The binder covers a patch of β-strands and adjoining loops on a thioesterase superfamily protein from Nostocales, a surface where aromatic and aliphatic side chains lie among charged ones. The binder is a 116-residue nanobody (VHH), numbered sequentially rather than by an antibody scheme. All structures here are modeled, and every effect on binding is a prediction, not a measurement.

Target sequence: MNFELVSLQLQVRPNDLDSFGHVNNATVLEYLETGRWHWLKQHNLQGKQKILPVVARIEVNYRKEIILENVMIHTKLESDKKASNYQANFWQSIEIIKEGNPLVAVEARIKLVFIDSTKRTLRTLQEFLEGANDNTLTT

Starting nanobody: QLQLVESGGGLVQAGGSLRLSCTASGSIYREGWFRQGPGKEREFVAVIYISGGKTYYVDSVKGRFTISRDNAKNTLYLQMNSLKSEDTAVYYCAAWFYGPEYDQYWGKGTRVTVSS

Each design adds mutations to the parent sequence, meaning the best nanobody up to that point.

The first design combines Trp96→Arg and Asp103→Arg in CDR3, the third binding loop. Trp96 only grazes target Val104, while Asp103 forms a salt bridge with target Arg63. With both mutations in place, the target is predicted to be engaged better than by the starting nanobody, and this becomes the parent sequence. Arg96 rests against target Val104, and Arg103 has no lasting contact. The added packing may help, but the contacts explain the gain poorly: a salt bridge is gone, and Arg96 sits near the like charge of target Arg63.

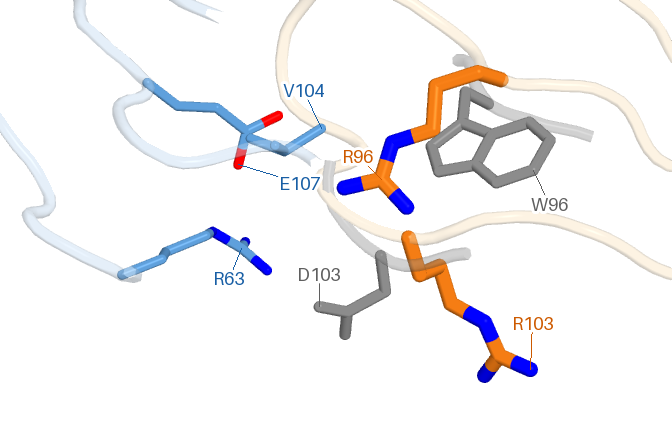
Trp96→Arg and Asp103→Arg near target Arg63, Val104 and Glu107, with old side chains gray, new ones orange and target residues blue. Only one of the repeated predictions is pictured each time, with dashes for its possible hydrogen bonds; some don't hold up in repeat predictions, and the text doesn't count them.

Arg30→Tyr replaces a CDR1 residue that lies against target Glu95 and Pro102, forming a salt bridge with the first and a hydrogen bond to the backbone of the second. Versus the parent sequence, this variant is predicted to be a much weaker binder. It cannot be placed reliably on the target, plausibly because a neutral ring cannot supply the charge that pairs with Glu95.

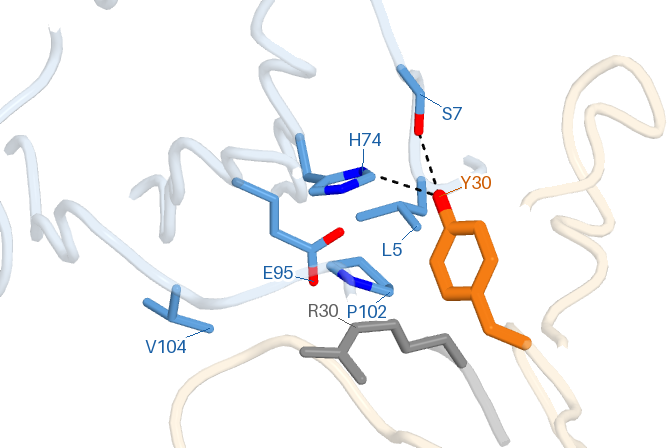
Arg30→Tyr near target His74, Glu95 and Pro102.

The next design pairs Tyr56→Leu with Tyr98→Trp. Tyr56 contacts target Gly100, and Tyr98 leans on target Lys76 and Trp91. Introduced into the binder, these mutations give a computed affinity that is severely compromised. No dependable binding mode emerges. Losing the ring at 56 or crowding the site at 98 could be responsible, but the two are not separated.

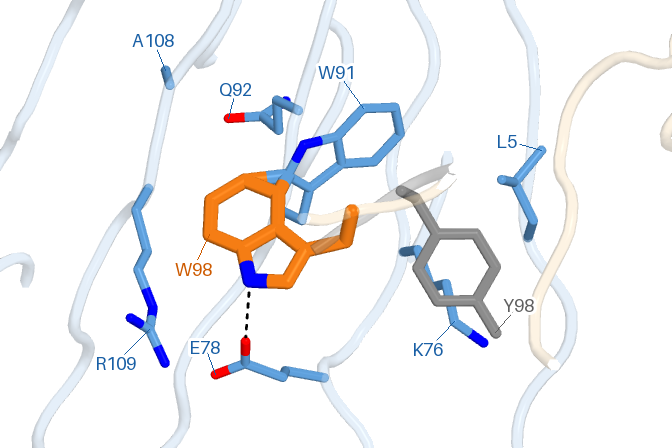
Tyr98→Trp near target Leu5, Lys76 and Trp91.

Gly99→Trp and Glu101→Tyr put two aromatic rings into CDR3. Gly99 only brushes target Glu78 and Trp91, and Glu101 has no regular partner. This variant is expected to bind far less tightly than the parent sequence. Its position on the target is uncertain; one possibility is that the loop depends on glycine's small size or flexibility.

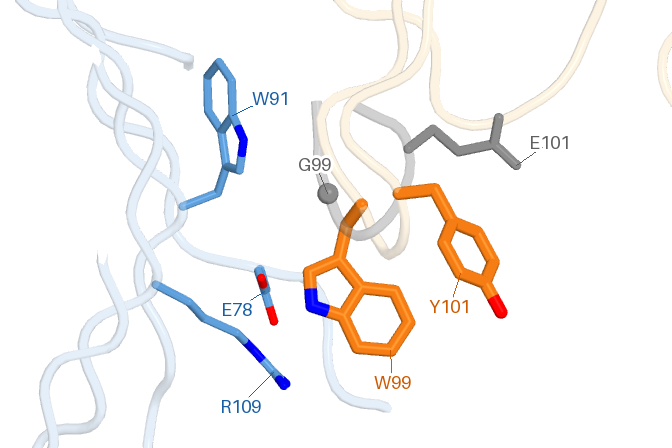
Gly99→Trp and Glu101→Tyr near target Glu78, Trp91 and Arg109.

Arg96→Asn comes together with Tyr102→His. Arg96 touches target Val104 close to Arg63, while Tyr102 rests on target Glu107. The variant loses much of its predicted affinity, and the model finds no convincing complex. Asparagine may be too short to keep the arginine's packing, though the histidine could also contribute.

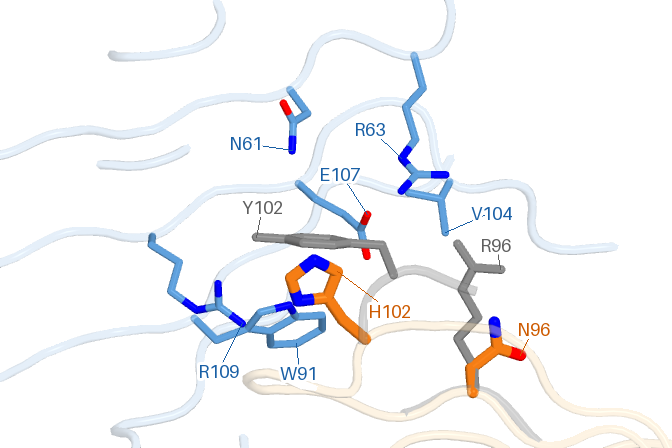
Arg96→Asn and Tyr102→His, overlaid on the parent's pose, near target Arg63, Val104 and Glu107.

Tyr29→Met and Arg30→Tyr alter neighbors in CDR1. Tyr29 nestles among target Leu5, His74, Trp91 and Glu95, and hydrogen-bonds to that same glutamate with which Arg30 pairs. The mutations greatly weaken modeled binding, leaving no trustworthy pose. Since Arg30→Tyr does this alone, the design says little about methionine at 29.

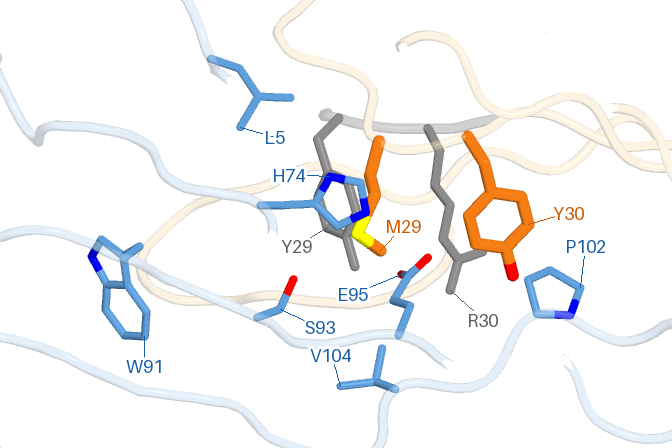
Tyr29→Met and Arg30→Tyr near target His74, Trp91, Glu95 and Pro102.

Phe97→Thr and Tyr102→Ala remove two rings from CDR3. Phe97 has no persistent target contact, and Tyr102 lies against target Glu107. With these mutations in place, the target is predicted to be engaged far better than by the parent sequence, and both are carried forward. Ala102 packs against target Trp91, which Thr97 just reaches. Binder Arg96 gains a salt bridge with target Glu107 and binder Pro100 meets target Glu78, although binder Arg30 loses its hydrogen bond to the target Pro102 backbone. Smaller side chains may let the loop settle and give Arg96 access to the glutamate, but neither mutation can be credited alone.

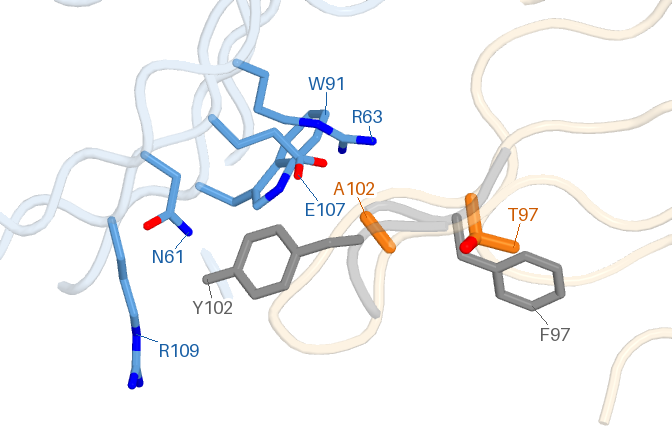
Phe97→Thr and Tyr102→Ala near target Arg63, Trp91 and Glu107.

Ser51→Leu, in CDR2, is combined with Gly99→Trp. In the current parent, Ser51 hydrogen-bonds to the backbone of target Leu5, and the Gly99 backbone bonds to target Trp91. Versus the parent sequence, this variant is expected to be a much weaker binder. Leu51 merely skims target Glu4 and Leu5. Trp99 lies on target Glu78 and Asp80, while binder Pro100 loses its hold on Glu78. The new packing probably cannot repay the lost hydrogen bonds.

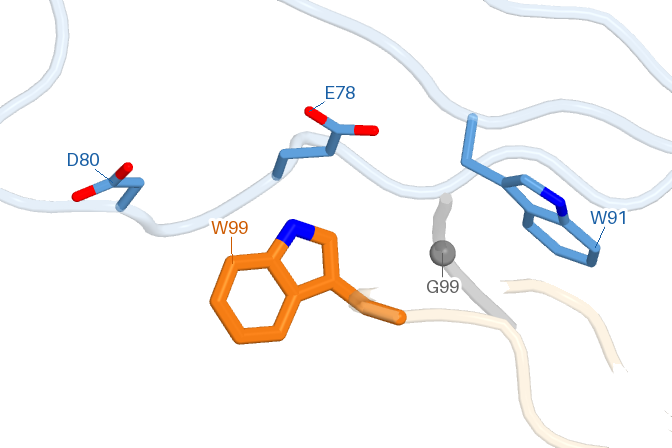
Gly99→Trp near target Glu78, Asp80 and Trp91.

Gly52→Asn adds a side chain at a CDR2 position with no stable target contact. Introduced into the binder, it improves the computed affinity and joins the parent sequence. Asn52 only lightly touches target Ser7 and Met72, but its neighbors gain: binder Tyr49 reaches target Met72, and binder Ser51 contacts target Val6 and hydrogen-bonds to the Ser7 backbone. Binder Phe34 loses contact with target Asn101. The benefit seems indirect, perhaps through a better-seated loop.

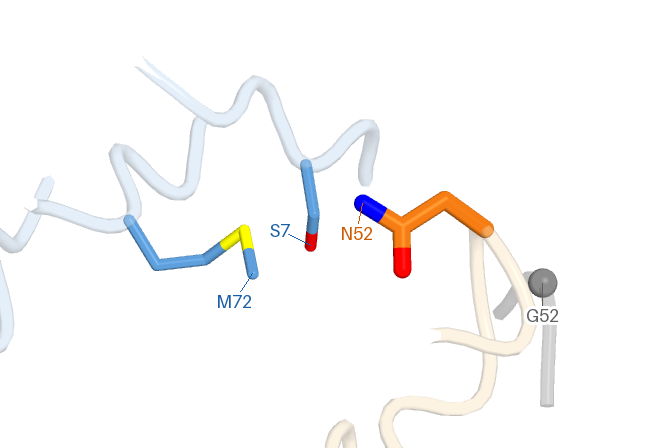
Gly52→Asn near target Ser7 and Met72.

Ser51→Leu now appears alone. The serine lies along target Leu5, Val6 and Ser7, hydrogen-bonding to the backbones of Leu5 and Ser7. This variant is predicted to bind less tightly than the parent sequence. Leucine retains only packing against target Leu5. Binder Lys54 also leaves target Met72, and binder Tyr56 loses its hydrogen bond to target Gln9. Exposed target backbone likely suits a small hydroxyl better than a bulky hydrocarbon.

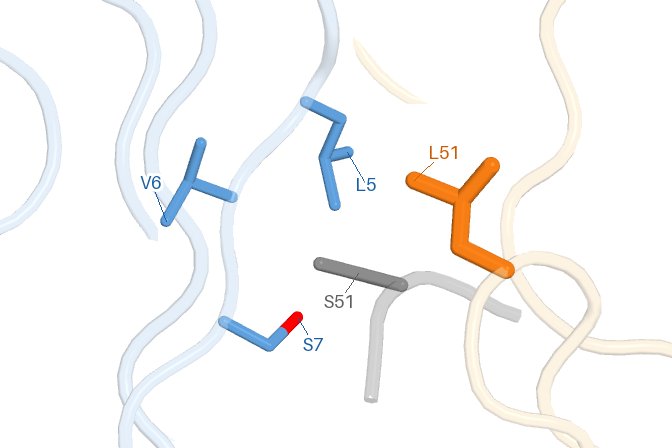
Ser51→Leu near target Leu5, Val6 and Ser7.

Tyr98→Phe takes the hydroxyl off a ring that sits against target Leu5, Lys76 and Trp91. The variant roughly keeps its predicted affinity, and the parent sequence retains tyrosine. Phe98 holds the same partners and adds target His74, Gln92 and Ser93. Elsewhere, binder Tyr56 and Pro100 gain packing, while binder Tyr29 leaves target Trp91 and binder Arg96 moves away from target Val104 and Arg63. These shifts may cancel, and the hydroxyl appears dispensable.

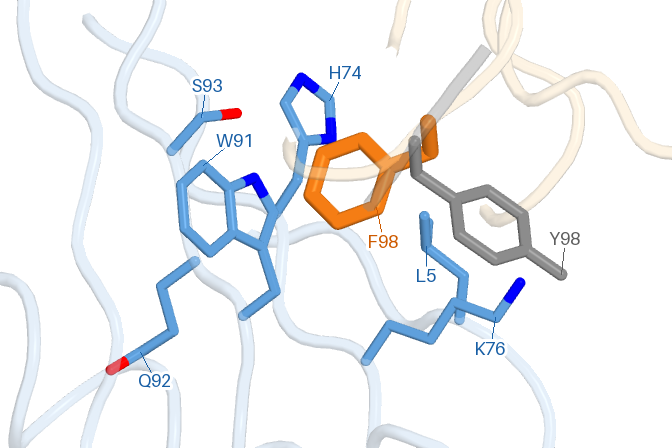
Tyr98→Phe near target Leu5, His74, Lys76 and Trp91.

Asn52→Ser accompanies Tyr98→Leu. Asn52 grazes target Ser7 and Met72, and Tyr98 contacts target Leu5, Lys76 and Trp91. Together the mutations sharply weaken modeled binding. Leu98 keeps those partners, adds others and forms a backbone hydrogen bond to target Lys76, so its own contacts do not explain the drop. The cost may lie elsewhere: binder Tyr29 leaves target Trp91, and binder Ser51 loses its bond to target Leu5 and its contact with Val6.

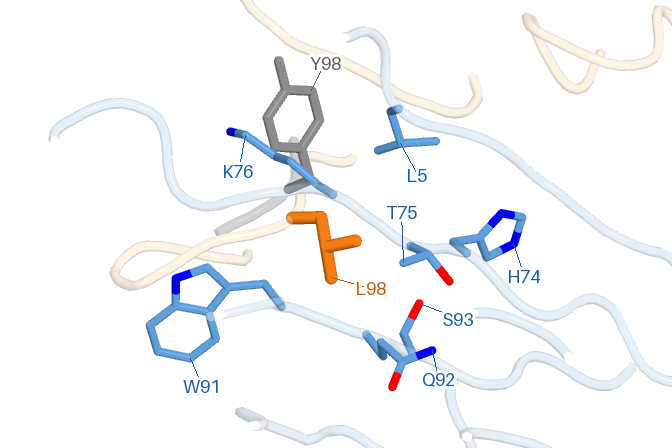
Tyr98→Leu near target Leu5, His74, Lys76 and Trp91.

Tyr49→Leu and Tyr98→Ala replace two tyrosines. Tyr49 rests on target Met72 and His74 and hydrogen-bonds to Glu95, while Tyr98 covers target Leu5, Lys76 and Trp91. With both in place, the target is predicted to be engaged far worse than by the parent sequence. No reliable arrangement is found, probably because aromatic packing and a bond to the glutamate are removed at once.

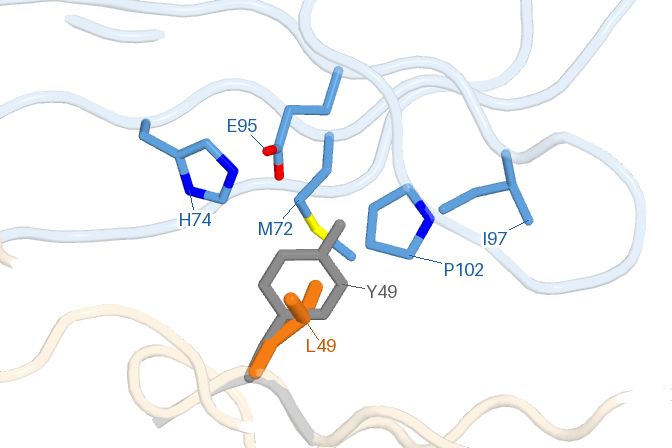
Tyr49→Leu, overlaid on the parent's pose, near target Met72, His74 and Glu95.

Tyr56→Trp and Ala102→His enlarge two side chains. Tyr56 hydrogen-bonds to target Gln9 and touches Ile97 and Gly100; Ala102 now only brushes target Trp91 and Glu107. Versus the parent sequence, this variant is computed to be a much weaker binder. Trp56 contacts target Val71, Met72, Ile96 and Ile97 but lacks the Gln9 bond, and His102 scarcely reaches target Glu107. Binder Val47 leaves target Pro102, and binder Arg96 loses both target Val104 and the Glu107 salt bridge. A ring at 102 may obstruct that bridge, which is also absent with tyrosine there.

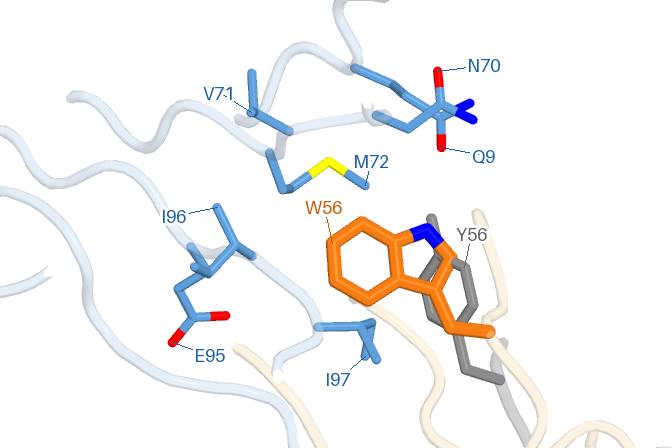
Tyr56→Trp near target Gln9, Met72 and Ile97.

Arg30→Lys is paired with Tyr98→Phe. Arg30 lies against target Glu95 and Pro102 and pairs with the glutamate, while Tyr98 meets target Leu5, Lys76 and Trp91. The variant loses predicted affinity. Lys30 preserves the salt bridge but not the packing, and Phe98 makes the same contacts as before. Binder Tyr49 gains packing, while binder Tyr29 and Ser51 each lose some. Because Tyr98→Phe alone is about neutral, lysine is the likelier cause, suggesting that arginine's flat guanidinium group matters beyond its charge.

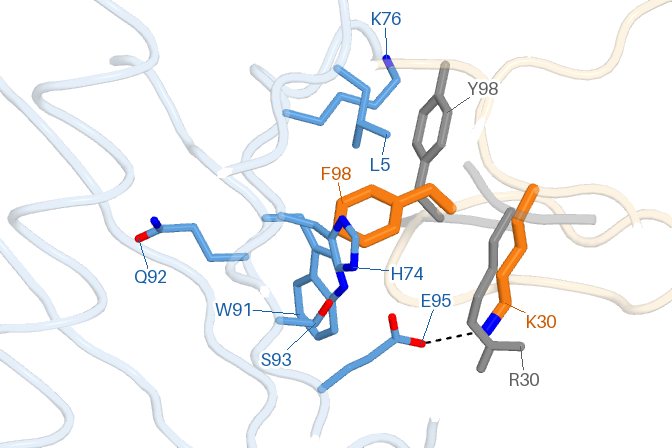
Arg30→Lys and Tyr98→Phe near target Lys76, Trp91 and Glu95.

The best design overall carries Gly52→Asn, Trp96→Arg, Phe97→Thr, Tyr102→Ala and Asp103→Arg. It is predicted to bind far better than the starting nanobody, with a confidently modeled interface.

Final nanobody: QLQLVESGGGLVQAGGSLRLSCTASGSIYREGWFRQGPGKEREFVAVIYISNGKTYYVDSVKGRFTISRDNAKNTLYLQMNSLKSEDTAVYYCAARTYGPEARQYWGKGTRVTVSS

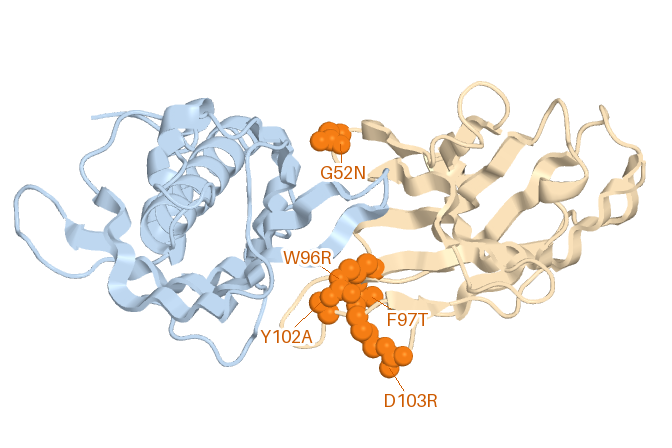
The final complex, with the target pale blue, the binder pale orange and side chains that differ from the start as orange spheres.

The predictions favor a binder that surrounds target Glu95 with a salt bridge from Arg30 and hydrogen bonds from Tyr29 and Tyr49, while binder Phe44 and Val47 cover the loop at target Pro102. In CDR2, they favor a small Ser51 bonding to the target backbone, Asn52 beside it, and Tyr56 reaching target Gln9. In CDR3, they favor Arg96 pairing with target Glu107, tyrosine or phenylalanine at 98 against target Leu5, Lys76 and Trp91, glycine at 99, and small residues at 97 and 102 together. They argue against tyrosine or lysine at 30 and leucine at 51. Tryptophan at 56, 98 or 99, histidine at 102, and loss of the ring at 49, 56 or 98 also look unfavorable, although that evidence comes only from paired mutations.